# Fitting an antibody to the charged face of KhpA

KhpA, an RNA-binding protein from Actinomycetota, presents an awkward mix of chemistry. At this site, arginines and a glycine-rich loop lie near acidic side chains and a methionine. A binder has to accommodate both kinds of charge while replacing the water around exposed backbone groups.

Here an antibody Fv was mutated step by step, and each mutant was compared with the best design so far, called the reference. All structures and effects described are unverified predictions from a structural model.

The target sequence, possibly one domain of the protein: MSDLAPRAHAVLAHLCTSIVDHPDEVSIETVVDGDKAVRFDVSVHNEDMGRVIGRRGRVASAIRTVVNAAGSTEGVSCKVEFID

The starting antibody: VH: QVQLTESGPGLVAPSQSLSITCTVSGFSLTSYSVHWVRQPPGKGLEWLVVIWSDGGTDYNSALKSRLSISKDNSKSQVFLKMNSLQTDDTAMYYCARGNTMSYWGQGTTLTVSS VL: DIELTQSPATLSVTPGDSVSLSCRASQSVGDELHWYQQKSHESPRLLIKYASLRESGIPSRFSGSGSGTDFTLSINSVETEDFGMYFCQQNDSLPYTFGGGTKLEIK

Backbone model:
């Protein structure tokens, strides 16, 4: 499967595995969402969901911002969804 | 499977207090936030309050002086208390899970009437 | 508080028509705009999150677009099960707020 945004993917993986208690349970699926657009579907251990979301969604929002910035350097629009 | 169920008193007189409970199953309150949202009959939705997975809270400022939220993680219960009820507090009260409120209970009706 | 203004208040359509529902925010909410459907006597159902991401299990005839202050929910080829109320909701800024709703009804 083609990796449209490898830098953004690597940043996302690094951030998620650094935040959680169960890094081996972090899974990122890349879904093509158009020409030069992807969505990363992130799954984490149930006990880690609160950590990646944070109060008021602040952690998730920060992750999305950094990943989107990395995607911009690759010319790709990147969205992040944390799967329940 | 994820489930939320609200329970409350149904009918309350003006000036009294509301206590309603959201009982959850299929997930841990230490992993997900829970919100309270109300809907007066035939009207739109009003967000009230959230309790975050770590126990922190954020309130709708218009109602903050009358609201409190708490939870018991071990009992999988979230508690909403509202003081000084008036007839315009009559509504369906829902609890919902998660930052995007992707799972909702069926709601419990509160009628404030003499 | 961020005010979400939905228009029109009511859409009367025939099954098979395609429609667009508007939600305008009083200030930018980025993409923190979500759409819910509510049928009579039911709880709200999340349709679209983050302006454009369809929730799992939602039919592909539903789509969302927009960012900042102007958002659109589109329903391509309305089915009889789609009639009901539609609300937008923002969680960019506290307090979280809902729009006043658009009623989709049969012509």
């Amino acid at each position: 499967m083609s990796d449209l945004a490898p830098r953004a993917h690597a940043v996302l993986a690094h951030l998620c595995t650094s935040i959680v208690d169960h890094p081996d349970e972090v899974s990122i699926e890349t879904v093509v969402d158009g020409d030069k657009a992807v969505r990363f579907d992130v799954s984490v251990h149930n006990e880690d969901m609160g950590r990646v979301i944070g109060r008021r969604g602040r952690v998730a929002s920060a992750i999305r911002t950094v990943v989107n910035a990395a995607g911009s350097t690759e010319g790709v629009s990147c969205k992040v969804e944390f799967i329940d | 499977q994820v489930q939320l169920t609200e329970s409350g008193p149904g009918l309350v007189a003006p000036s009294q207090s509301l206590s309603i409970t959201c009982t959850v199953s299929g997930f841990s309150l230490t992993s997900y936030s829970v919100h309270w949202v109300r809907q007066p009959p035939g009207k739109g939705l009003e967000w009230l309050v959230v309790i975050w997975s770590d126990g922190g809270t954020d309130y709708n400022s218009a109602l903050k002086s009358r609201l409190s939220i708490s939870k018991d993680n071990s009992k999988s219960q979230v508690f909403l208390k509202m003081n000084s009820l008036q007839t315009d507090d009559t509504a369906m009260y829902y609890c919902a899970r998660g930052n995007t409120m992707s799972y909702w209970g069926q709601g419990t009706t509160l009628t404030v009437s003499s | 508080d961020i005010e979400l203004t939905q228009s029109p208040a009511t859409l009367s359509v025939t099954p098979g028509d395609s429609v667009s529902l508007s939600c305008r925010a009083s200030q930018s909410v980025g993409d923190e705009l979500h759409w819910y459907q509510q049928k009579s006597h039911e709880s709200p159902r999340l349709l679209i999150k983050y302006a454009s991401l369809r929730e799992s299990g939602i039919p592909s005839r539903f789509s969302g677009s927009g960012s900042g202050t102007d958002f659109t929910l589109s329903i391509n080829s309305v089915e009889t099960e789609d009639f009901g109320m539609y609300f937008c909701q923002q969680n960019d800024s506290l307090p979280y707020t809902f729009g006043g709703g658009t009623k989709l009804e049969i012509k």

Residues are numbered sequentially along each chain, not by an antibody scheme.

## 1. Glutamine in place of heavy-chain Asn99

With glutamine at this CDR-H3 position, the predicted grip on the target tightened. Asparagine had only grazed the target's Ile53, Arg56 and Gly57. Glutamine, one methylene longer, packed against Arg56 and Gly57 and hydrogen-bonded to the Arg56 backbone. That reach probably outweighed the loss of a salt bridge between light-chain Asp31 and target Arg64. This mutant became the reference.

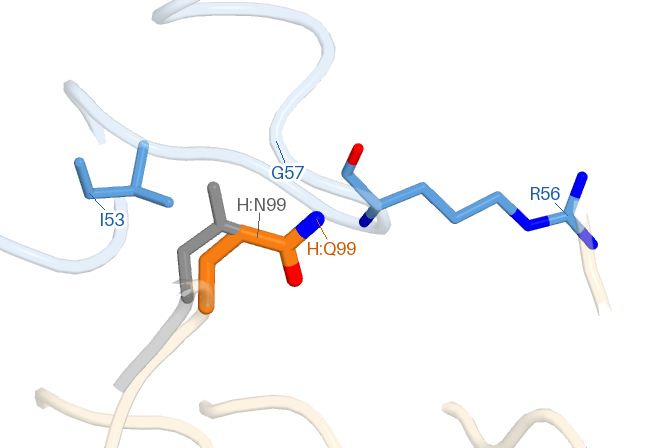
Heavy-chain Asn99 (old side chain, gray) and glutamine (new, orange) beside target Ile53, Arg56 and Gly57 (blue). Only one of the repeated predictions is pictured each time, with dashes for its possible hydrogen bonds; some don't hold up in repeat predictions, and the text doesn't count them.

## 2. Threonine in place of heavy-chain Ser31

Introduced into the reference, threonine produced a loss in predicted binding. Serine in CDR-H1 had hydrogen-bonded to the backbone of target Asn46, while its own backbone bonded to Gly50. Threonine traded these for packing on Met49, perhaps because its extra methyl shifted the fit. Gains elsewhere, including the restored bridge from light-chain Asp31 to target Arg64, apparently did not compensate. Serine stayed.

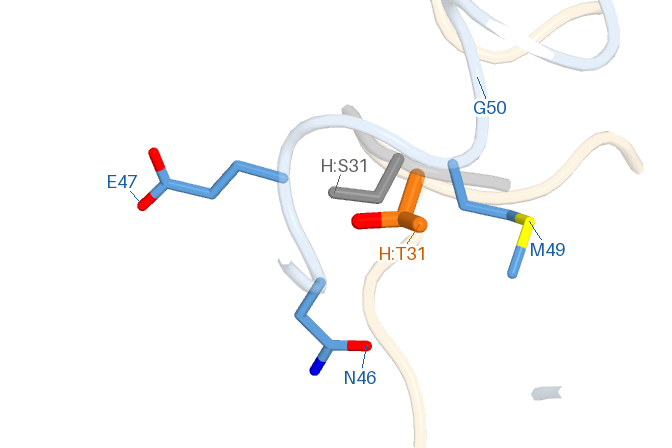
Threonine in place of heavy-chain Ser31, with target Asn46, Met49 and Gly50.

## 3. Phenylalanine in place of heavy-chain Tyr32

The computed verdict on phenylalanine was neutral. Both rings rested against target Met49, and phenylalanine also touched Asp84. The tyrosine hydroxyl seemed dispensable, but removing it brought no clear benefit, and the reference was unchanged.

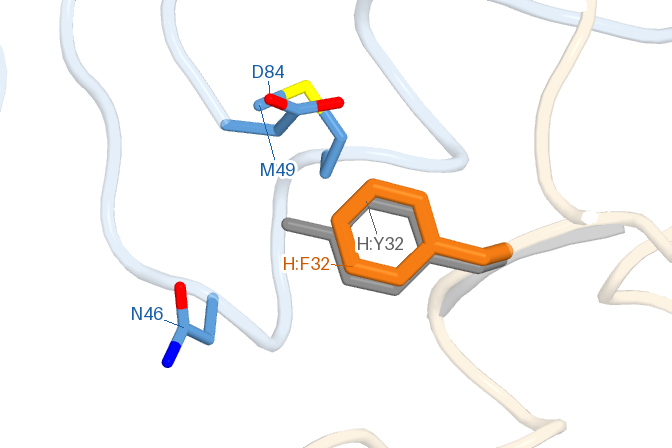
Phenylalanine in place of heavy-chain Tyr32, with target Asn46, Met49 and Asp84.

## 4. Lysine in place of heavy-chain Gln99

Relative to the reference, lysine made the predicted interaction far weaker. Glutamine's packing and backbone hydrogen bond had tied it to the target's loop, whereas the mutant could not be placed reliably. A positive charge beside target Arg56 was a plausible cause. Glutamine was retained.

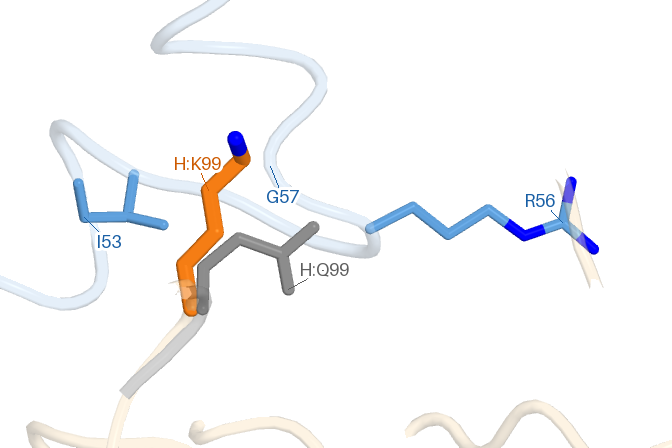
Lysine in place of heavy-chain Gln99, with target Ile53, Arg56 and Gly57.

## 5. Methionine in place of light-chain Tyr50

Following the change to methionine, the modelled complex was about equally stable. The CDR-L2 tyrosine had both packed against and hydrogen-bonded to target Arg64. Methionine kept only the packing, and light-chain Glu32 lost its salt bridge to that arginine. Those polar contacts seemed expendable here, but without a gain, tyrosine stayed.

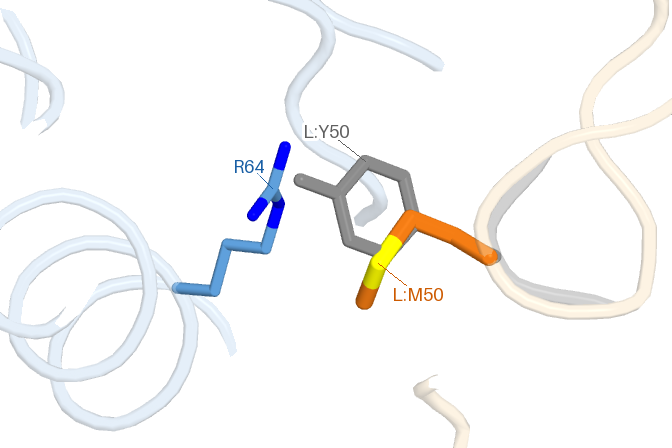
Methionine in place of light-chain Tyr50, beside target Arg64.

## 6. Histidine in place of heavy-chain Arg97

Histidine loosened the predicted grip. Arginine in CDR-H3 had formed a salt bridge with target Asp84, while histidine made no lasting contact. Shorter and mostly uncharged at neutral pH, it probably lacked both the reach and the charge. The mutation was dropped.

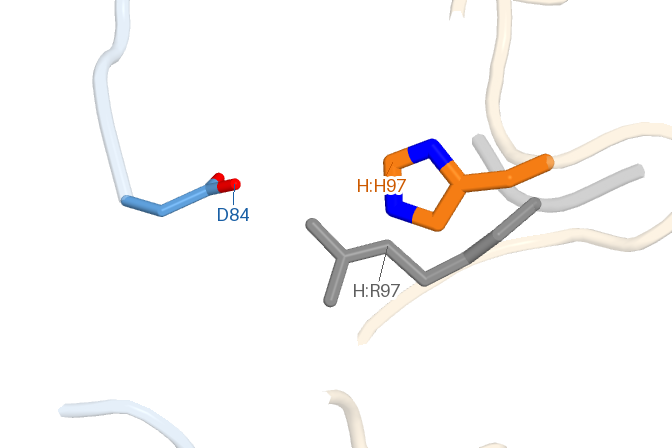
Histidine in place of heavy-chain Arg97, beside target Asp84.

## 7. Heavy-chain 32, 54 and 99 with light-chain 50

This mutant carried tryptophan in place of heavy-chain Tyr32, tyrosine in place of heavy-chain Asp54, leucine in place of heavy-chain Gln99 and lysine in place of light-chain Tyr50. Together they produced a large loss in predicted binding, with no dependable pose.

The original residues had engaged target Met49, Arg55, the Arg56 backbone and Arg64, respectively. Tyrosine could not replace the salt bridge to Arg55, leucine's side chain could not hydrogen-bond, and lysine would bring like charge toward Arg64. No single mutation could be blamed, and none was kept.

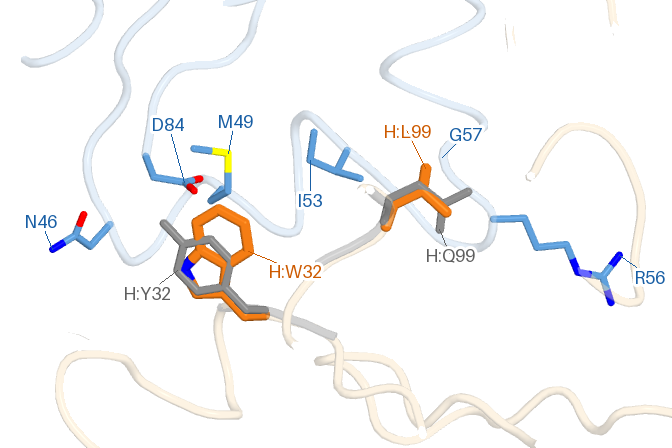
Leucine in place of heavy-chain Gln99 and tryptophan in place of heavy-chain Tyr32, overlaid on the reference pose with target Met49, Arg56, Gly57 and Asp84.

## 8. Heavy-chain 31, 52 and 53 with light-chain 31

The heavy chain received threonine in place of Ser31, proline in place of Trp52 and threonine in place of Ser53, and the light chain methionine in place of Asp31. The computed verdict was strongly unfavorable, and no trustworthy pose emerged.

Heavy-chain Ser53 and light-chain Asp31 had only brushed the target, but heavy-chain Ser31 had made backbone hydrogen bonds and Trp52 had lain against target Arg55 and Arg56. Proline may have distorted CDR-H2, though its effect was not isolated. The set was discarded.

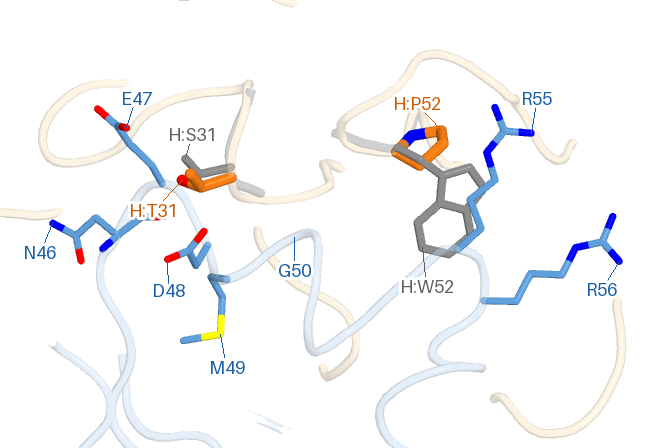
Threonine in place of heavy-chain Ser31 and proline in place of heavy-chain Trp52, overlaid on the reference pose with target Asn46, Met49, Gly50, Arg55 and Arg56.

## 9. Glutamine in place of heavy-chain Asp58

Glutamine made the predicted interaction far weaker than the reference's. Aspartate in CDR-H2 had formed a salt bridge with target Arg56, and the mutant found no convincing binding position. A neutral amide cannot offset an arginine's charge, which suggested that this ion pair was an anchor. Aspartate stayed.

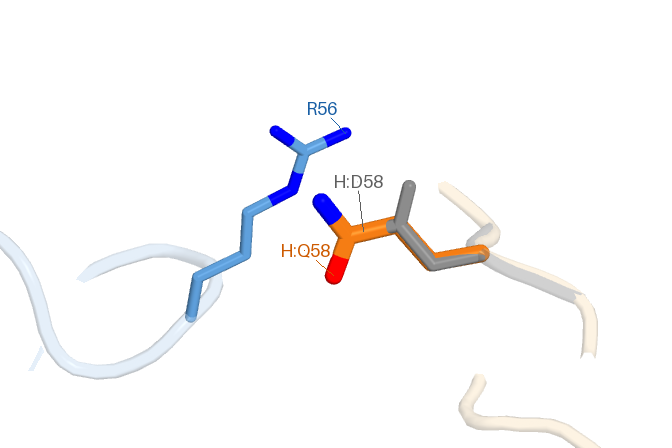
Glutamine in place of heavy-chain Asp58, overlaid on the reference pose beside target Arg56.

## 10. Glutamate in place of light-chain Asp31

With glutamate, the modelled complex was about as stable as before. The CDR-L1 aspartate had scarcely reached target Arg64, and the longer acid made no persistent contact. Light-chain Glu32 again lost its bridge to Arg64 without evident cost. The reference stood.

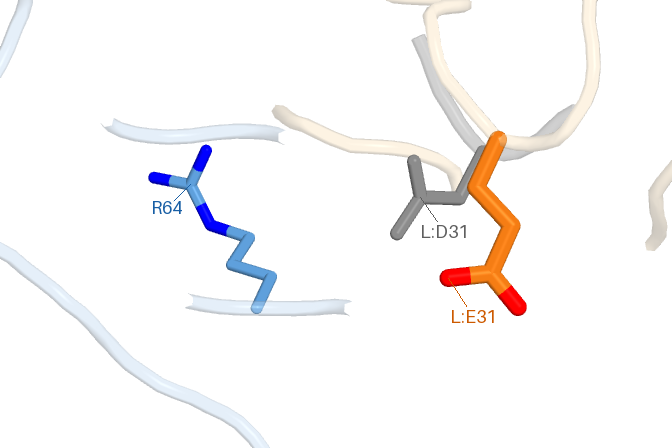
Glutamate in place of light-chain Asp31, with target Arg64.

## 11. Glutamate in place of light-chain Tyr50

The predicted grip loosened with glutamate. It formed a salt bridge to target Arg64, but tyrosine's packing and hydrogen bond disappeared, as did the bridge from light-chain Glu32. One ion pair had essentially replaced another, and losing the ring's cover over the arginine may have tipped the balance. Tyrosine was retained.

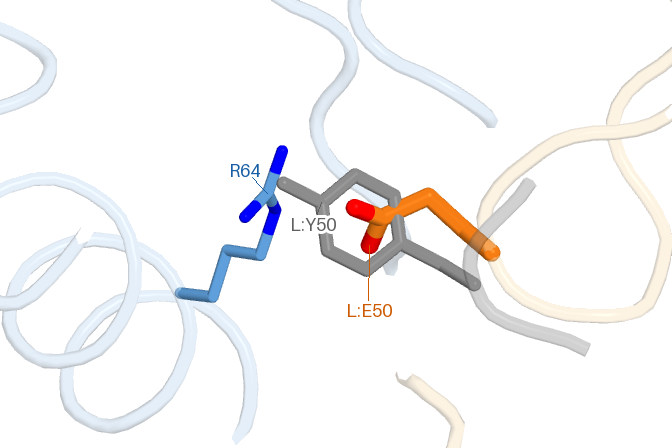
Glutamate in place of light-chain Tyr50, beside target Arg64.

## 12. Heavy-chain 31, 52 and 57 with light-chain 91

This mutant combined threonine in place of heavy-chain Ser31, glutamate in place of heavy-chain Trp52, serine in place of heavy-chain Thr57 and serine in place of light-chain Asn91. Introduced into the reference, they produced a gain in predicted binding.

Where tryptophan had packed on target Arg55 and Arg56, Glu52 packed on Arg55 and hydrogen-bonded to the Arg56 backbone. Position 57, previously without steady contact, bonded to Arg55 through its backbone. Thr31 again exchanged hydrogen bonds for packing on Met49, and neither residue at light-chain 91 engaged the target.

Nearby, heavy-chain Asp58 took over the salt bridge to target Arg55 from heavy-chain Asp54, and Gln99 added a hydrogen bond to the target's Gly57 backbone. Light-chain Asp31 regained its bridge to Arg64. A closer polar fit around the loop was a plausible explanation, but no one mutation could take the credit, and Thr31 alone had been unfavorable. The whole set entered the reference.

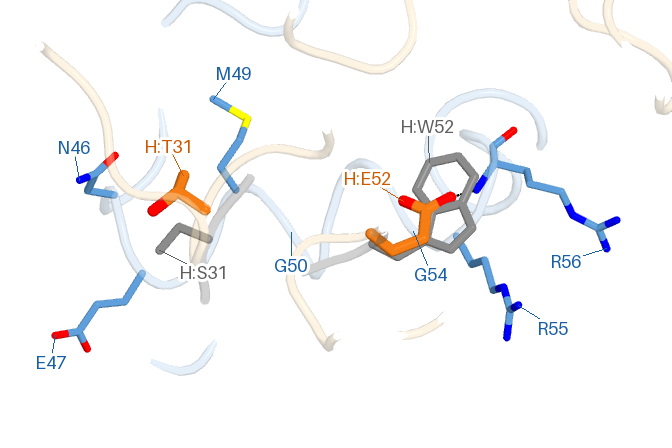
Threonine in place of heavy-chain Ser31 and glutamate in place of heavy-chain Trp52, with target Asn46, Met49, Gly50, Arg55 and Arg56.

## 13. Leucine in place of light-chain Tyr50

The computed verdict on leucine was strongly unfavorable. It packed against target Arg64, as tyrosine did in this reference, so the local contacts explained little. However, heavy-chain Gln99 lost its packing on target Arg56 and its hydrogen bonds to the Arg56 and Gly57 backbone. Branched leucine may have shifted the interface in a way that flexible methionine, in the earlier reference, had not. Tyrosine stayed.

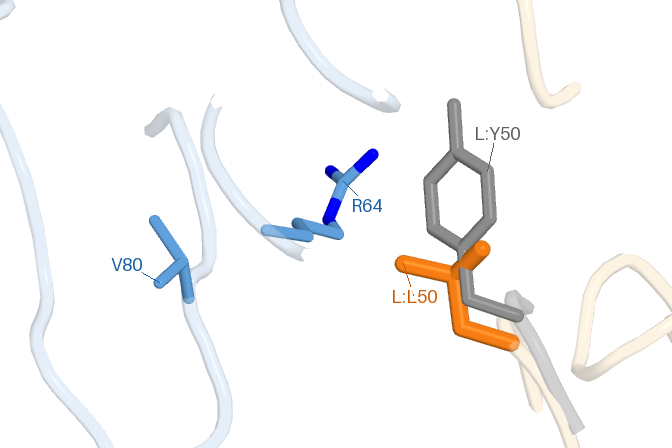
Leucine in place of light-chain Tyr50, with target Arg64 and Val80.

## 14. Phenylalanine in place of heavy-chain Tyr32

Relative to the current reference, phenylalanine made the predicted interaction stronger. Tyrosine now packed on target Met49 and Asp84 and hydrogen-bonded to Asp84, and phenylalanine kept just the packing. The contacts did not explain why losing a hydrogen bond helped. The same mutation had been neutral earlier, so its value seemed to depend on its surroundings. It was carried forward.

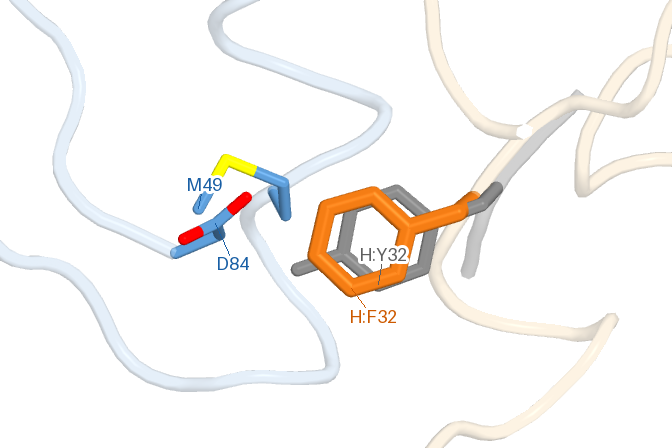
Phenylalanine in place of heavy-chain Tyr32, with target Met49 and Asp84.

## 15. Heavy-chain 57, 58 and 99 with light-chain 31

The heavy chain took phenylalanine in place of Ser57, arginine in place of Asp58 and arginine in place of Gln99, and the light chain tyrosine in place of Asp31. Following these mutations, the modelled complex was far less stable and lacked a reliable pose.

The aspartates had paired with target Arg55, Arg56 and Arg64, while Ser57 and Gln99 had hydrogen-bonded to the loop. Removing acids and adding arginines probably turned attraction into repulsion, though individual effects could not be separated. None was kept.

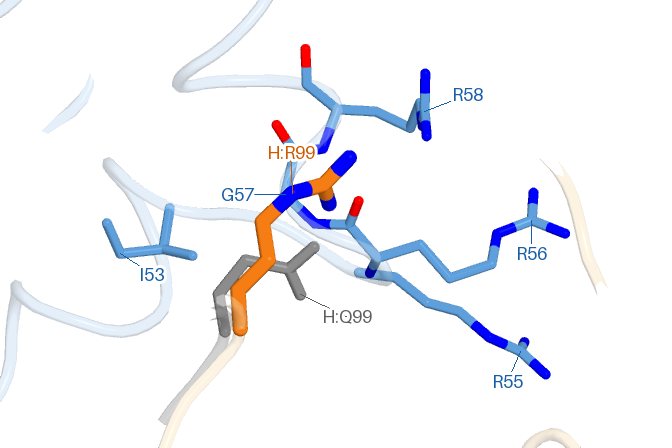
Arginine in place of heavy-chain Gln99, overlaid on the reference pose with target Arg55, Arg56, Gly57 and Arg58.

## What KhpA wants from a binder

The best design was mutant 14, carrying heavy-chain Thr31, Phe32, Glu52, Ser57 and Gln99 and light-chain Ser91. It was predicted to bind far better than the starting antibody, with a confidently modelled interface.

Its sequence: VH: QVQLTESGPGLVAPSQSLSITCTVSGFSLTTFSVHWVRQPPGKGLEWLVVIESDGGSDYNSALKSRLSISKDNSKSQVFLKMNSLQTDDTAMYYCARGQTMSYWGQGTTLTVSS VL: DIELTQSPATLSVTPGDSVSLSCRASQSVGDELHWYQQKSHESPRLLIKYASLRESGIPSRFSGSGSGTDFTLSINSVETEDFGMYFCQQSDSLPYTFGGGTKLEIK

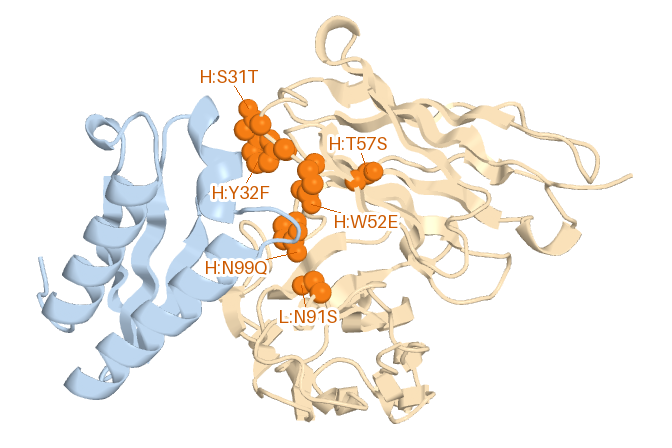
The final complex, with the target pale blue, the antibody pale orange and side chains that differ from the start as orange spheres.

The predictions favored acidic and polar partners for the target's loop from Arg55 to Gly57: aspartate at heavy-chain 58 for the arginines, and glutamine at heavy-chain 99 to reach the backbone. Heavy-chain Glu52 and Ser57 fitted this pattern but were tested only within a group.

Elsewhere, they favored arginine at heavy-chain 97 for target Asp84, phenylalanine at heavy-chain 32 against Met49, and tyrosine at light-chain 50 against Arg64, where methionine was once tolerated. Light-chain Asp31 and Glu32 also paired with Arg64, although their bridges seemed less critical. Light-chain Lys49 bridged to target Glu81 but was never varied.

The predictions argued against positive charge facing the arginine loop, against giving up the charges at heavy-chain 58 and 97, and against leucine or glutamate at light-chain 50.